The target was superoxide dismutase [Cu-Zn]: MTFSRLLIAALMLASMPAMAAEKVVAVRAISEAGSGKIIGIIKLSDSEQGLVIAPDLAELPPGQRGFHIHENPNCDALEKDGKKVAGLGAGGHYDPARSSRHEGPSGAGHSGDLPALAVAADGSADQPVVASRLKLADVINRAIVIHAGSDNYSDNPLPLGGGGARIACGIIE

The starting nanobody, numbered sequentially along its chain, was: QLQLVESGGGLVQAGGSMRLSCAASRNVATMLMGWHRQAPGKQRELVAKIFEQYTRYADSVKGRFTISRDNTKNTVYLQMNSLKVEDTAVYYCAATELDSAKTYWGQGTQVTVSS

All structures, and all calls on whether a replacement helped, hurt or preserved binding, were computed rather than measured.

## Mutant 1: Q53E

Q53E left the nanobody's predicted affinity about as it was. In CDR2, Gln53 lay against target Ile38 and hydrogen-bonded to its backbone. Glu53 kept both contacts, which probably explains why the added charge mattered little. The starting sequence remained the working design.

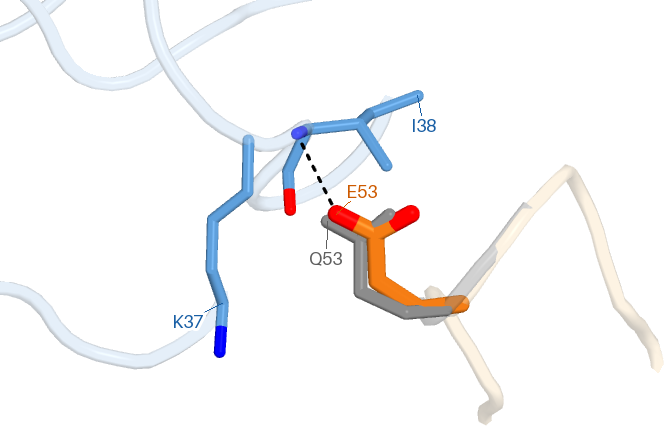
Q53E, with the old side chain in gray, the new one in orange, and target Lys37 and Ile38 in blue. In every panel, a dashed line is a polar contact in that particular model; only those that persist from model to model count as bonds in the text.

## Mutant 2: R56V

The replacement was R56V, and the modelled hold on the target became far looser. The binder's Arg56, in CDR2, had rested against the target's Asp56, formed a salt bridge with it and hydrogen-bonded to the backbone of target Leu57. A short, neutral valine can supply neither polar interaction, a likely cause of the loss, although this mutant could not be placed reliably on the target.

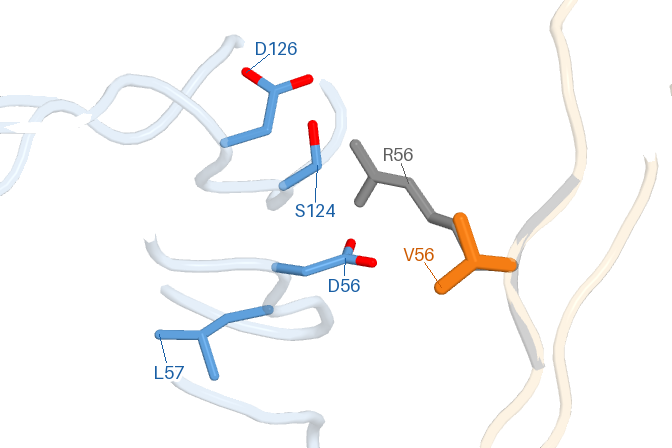
R56V laid onto the earlier design's pose, with target Asp56, Leu57, Ser124 and Asp126.

## Mutant 3: F51L

When F51L was introduced, predicted binding improved. Phe51 in CDR2 had touched target Ala26 and Ile38. Leu51 kept only the Ile38 contact, but the binder's neighbouring Glu52 now leaned on Ile38 too. The smaller side chain may have let the loop settle more comfortably around that isoleucine. This mutant became the working design.

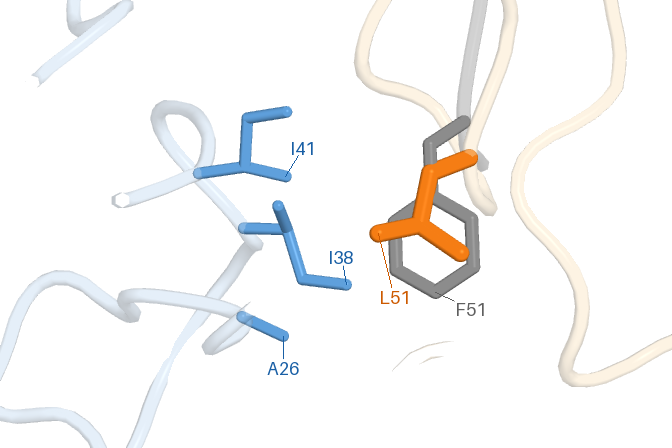
F51L with target Ala26, Ile38 and Ile41.

## Mutant 4: E52D and S100K

Following E52D and S100K, the complex showed greatly impaired binding in the prediction. Asp52, one methylene shorter than glutamate, lost the salt bridge to target Arg28 and only grazed Ile38. In CDR3, Ser100 had brushed target Glu22, whereas Lys100 found no steady partner. The binder also shifted its pose. The broken salt bridge is a plausible cause, but neither replacement was tested alone.

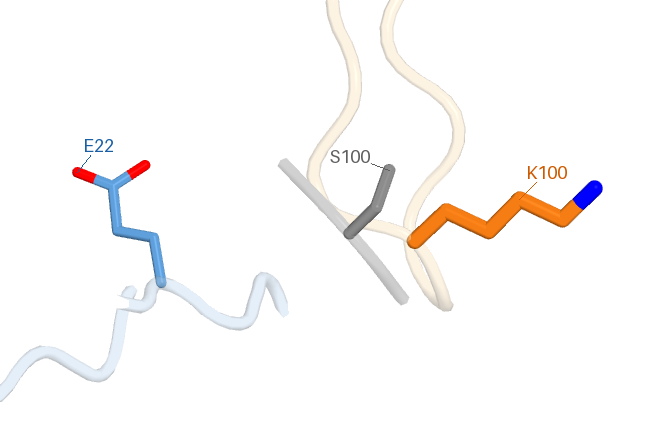
S100K with target Glu22.

## Mutant 5: S100T

S100T made little difference to computed affinity. Like serine, threonine only skimmed target Glu22, so its extra methyl group apparently had nothing to add. The working design kept Ser100.

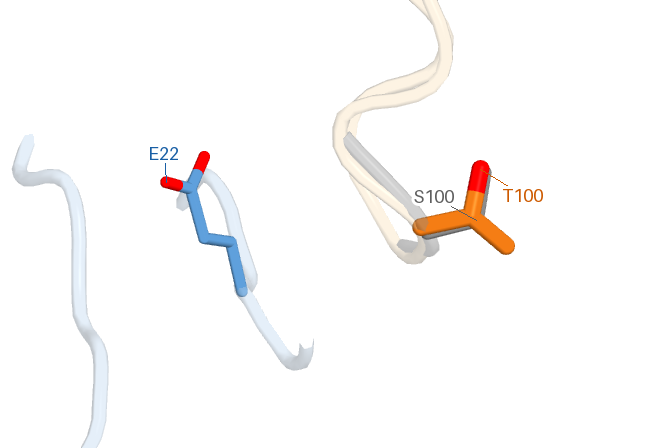
S100T with target Glu22.

## Mutant 6: S100G

With S100G, the binder's predicted grip was looser. A faint contact with target Glu22 gave way to a faint one with Lys23, which hardly explains the decline. Glycine may have made this part of CDR3 too flexible.

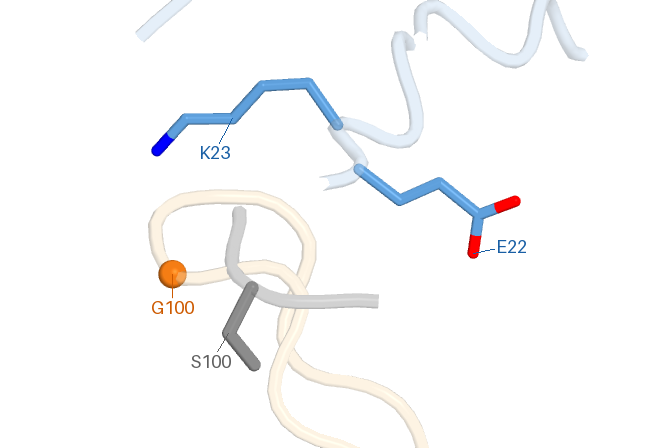
S100G with target Glu22 and Lys23.

## Mutant 7: L98T and A101V

When L98T and A101V went into CDR3 together, modelled binding declined sharply. Leu98 had packed against target Val24 and shared a backbone hydrogen bond with it, while Thr98 made only glancing contact with Lys23 and Val24. Val101 kept alanine's contact with target Glu22 and added Ala21, and the binder's Asp99 came close to the like-charged target Glu173. A poorer fit along the Val24 strand and charge repulsion could both have contributed, though the two replacements could not be separated.

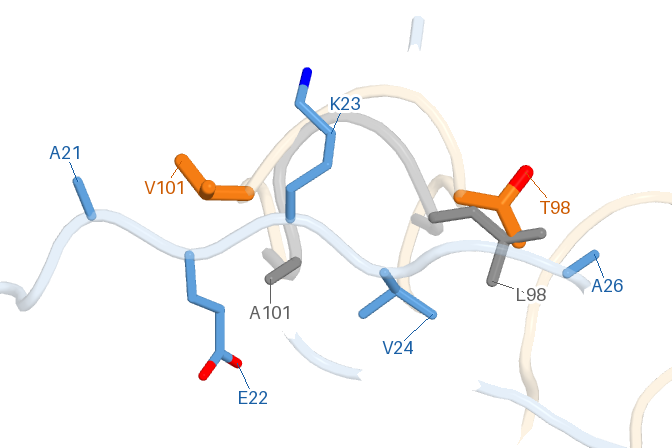
L98T and A101V with target Ala21, Glu22, Lys23, Val24 and Ala26.

## Mutant 8: L32F

Following L32F, predicted binding was severely impaired. Leu32 in CDR1 had only just reached target Ile41, and the mutant had no trustworthy pose. So light a contact does not account for the loss; perhaps the aromatic ring was too bulky for the available space.

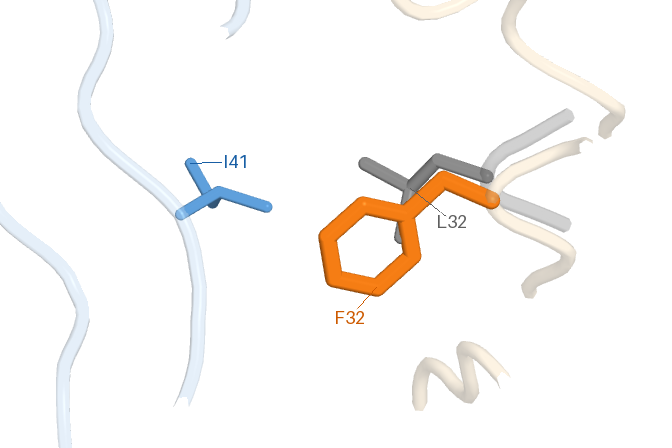
L32F with target Ile41.

## Mutant 9: Y54I

Y54I greatly weakened the expected affinity. Tyr54 in CDR2 had lain across target Ile38, Ile39 and Gly40 and hydrogen-bonded to both the backbone and side chain of target Asp56. The mutant's placement was uncertain, but isoleucine lacks both the hydroxyl and the flat ring that presumably suited the strand surface at Gly40.

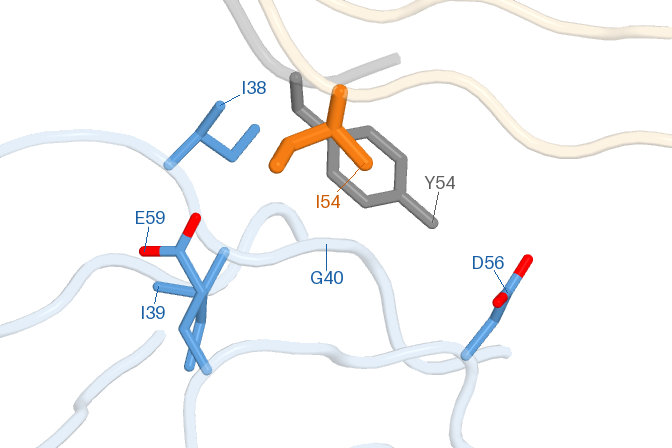
Y54I with target Ile38, Ile39, Gly40, Asp56 and Glu59.

## Mutant 10: L51M and Y54K

The replacements were L51M and Y54K, and the computed hold was much looser. Leu51 had contacted target Ile38, and Tyr54 had covered Ile38 through Gly40, but no dependable pose emerged for their successors. Losing the ring again would fit the Y54I result, although a contribution from Met51 could not be excluded.

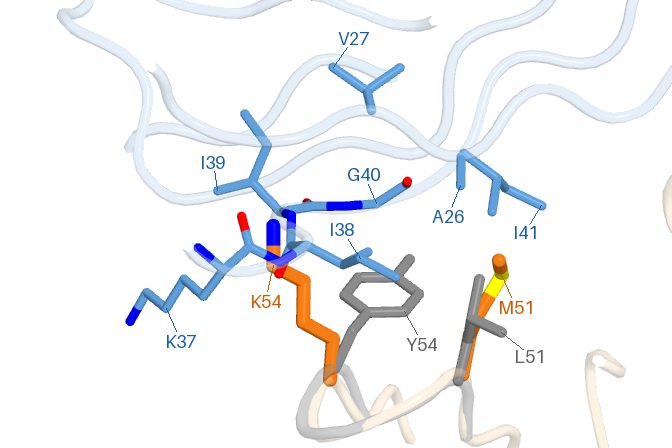
L51M and Y54K laid onto the earlier design's pose, with target Ala26, Val27 and Lys37 through Ile41.

## Mutant 11: L32G

When L32G entered the working design, predicted binding fell steeply. Leucine's slight touch on target Ile41 disappeared, and glycine made no lasting contact. Since phenylalanine also fared badly, position 32 may need a medium-sized side chain to support the nanobody's own loops, something the target contacts alone could not show.

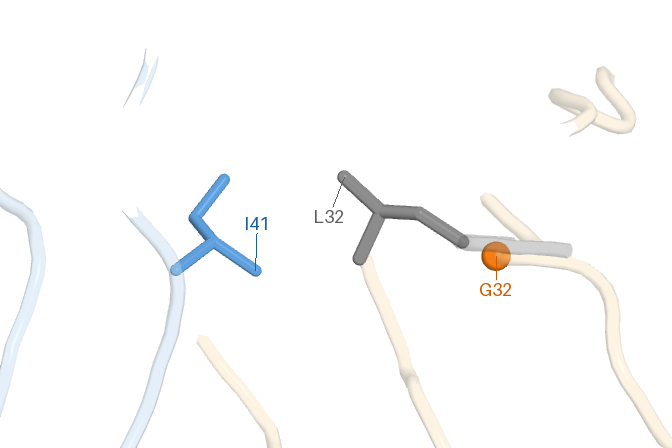
L32G with target Ile41.

## Mutant 12: Y54W

Following Y54W, the modelled complex showed improved binding. Trp54 still covered target Ile38, Ile39 and Gly40, and extended its packing to Ile41 and Asp56. Tyrosine's hydrogen bonds to target Asp56 were exchanged for one to the Ile39 backbone. The broader ring seemingly more than repaid that loss, even with the binder's Asp99 now near target Glu173. Trp54 joined Leu51 in the working design.

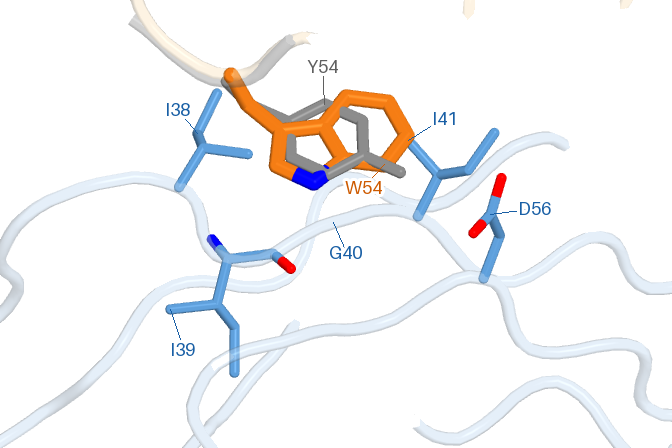
Y54W with target Ile38 through Ile41 and Asp56.

## Mutant 13: L32V and D99G

L32V and D99G together improved predicted affinity. Val32 grazed target Ile41 just as leucine had. Asp99 had made a backbone hydrogen bond to target Lys23 but sat near the negative Glu173; Gly99 shed the charge and bonded backbone to backbone with target Val24. The binder's Leu98 gave up its hydrogen bond and packing with Val24 to rest on target Ala26, while Ala101 picked up Val24.

Relief of repulsion and a rearranged CDR3 offer a reasonable explanation, but Val32 may have helped too. Both replacements were carried forward.

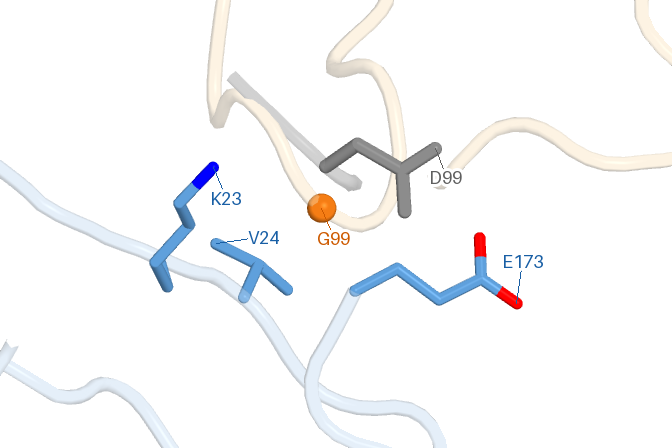
D99G with target Lys23, Val24 and Glu173.

## Mutant 14: L98D

With L98D, the expected hold on the target loosened greatly. Leucine's packing against target Ala26 was replaced by a hydrogen bond to that residue's backbone. The bond probably could not offset losing a hydrophobic contact and putting a carboxylate beside a nonpolar patch. Leu98 stayed.

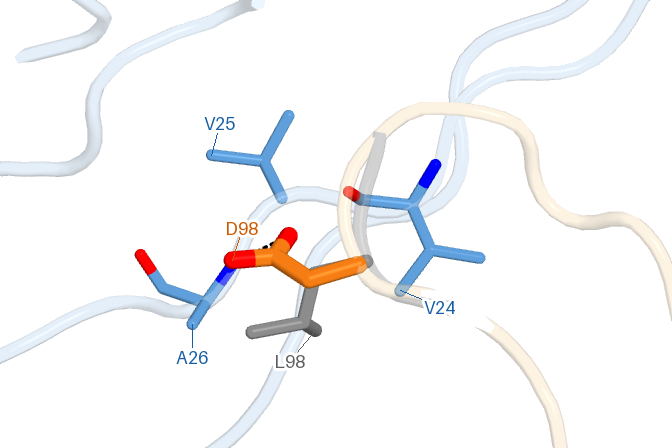
L98D with target Val24, Val25 and Ala26.

## Mutant 15: E52W

When E52W was introduced, computed binding dropped a long way. Trp52 still lay against target Ile38, but the salt bridge to Arg28 was gone, and the binder's Gln53 lost its contact with target Lys37. As with the mutant containing E52D, this suggested that position 52 needs an acid long enough to reach the arginine.

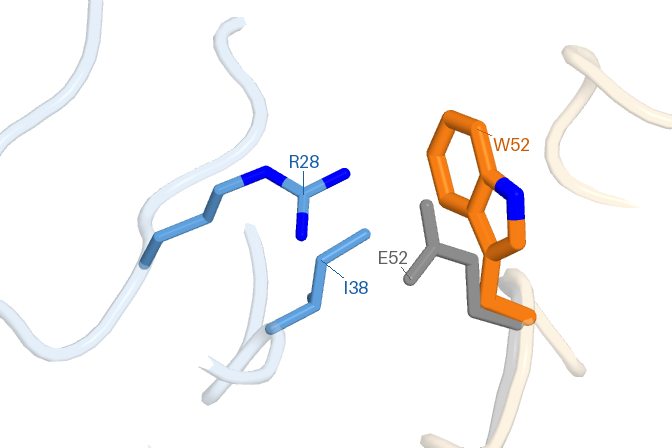
E52W with target Arg28 and Ile38.

## The best design and what the target wants

Mutant 13 was the best overall, carrying L32V, F51L, Y54W and D99G. It was predicted to bind far better than the start, with a confidently modelled interface.

Its sequence was: QLQLVESGGGLVQAGGSMRLSCAASRNVATMVMGWHRQAPGKQRELVAKILEQWTRYADSVKGRFTISRDNTKNTVYLQMNSLKVEDTAVYYCAATELGSAKTYWGQGTQVTVSS

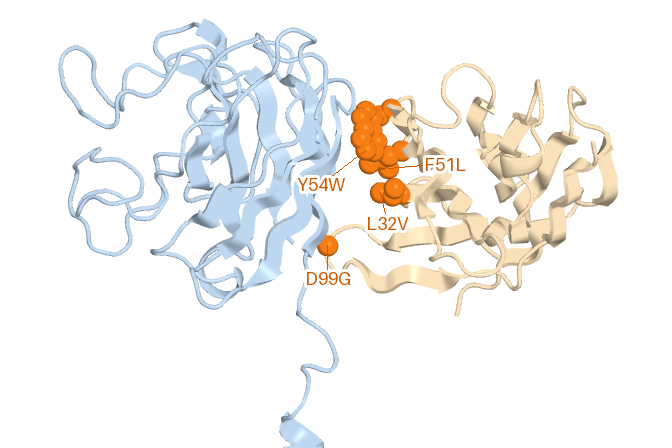
The whole final complex, with the target in pale blue, the binder in pale orange and the side chains that differ from the start as orange spheres.

The predictions favored a CDR2 that covers the target from Ile38 to Ile41, with a broad aromatic at binder position 54, tryptophan over tyrosine, and leucine over phenylalanine at 51. Salt bridges flanked this patch, from binder Glu52 to target Arg28 and from binder Lys49 and Arg56 to target Asp56. In CDR3, they favored hydrophobic Leu98 on target Ala26, Gly99 paired with the target's Val24 backbone, and Ala101 against target Glu22 through Val24. Binder position 32 suited a medium aliphatic residue, while 53 accepted glutamine or glutamate and 100 accepted serine or threonine.

They argued against removing the binder's ring at 54, breaking the salt bridges at 52 or 56, placing a polar residue at 98, using glycine or phenylalanine at 32, and putting glycine at 100.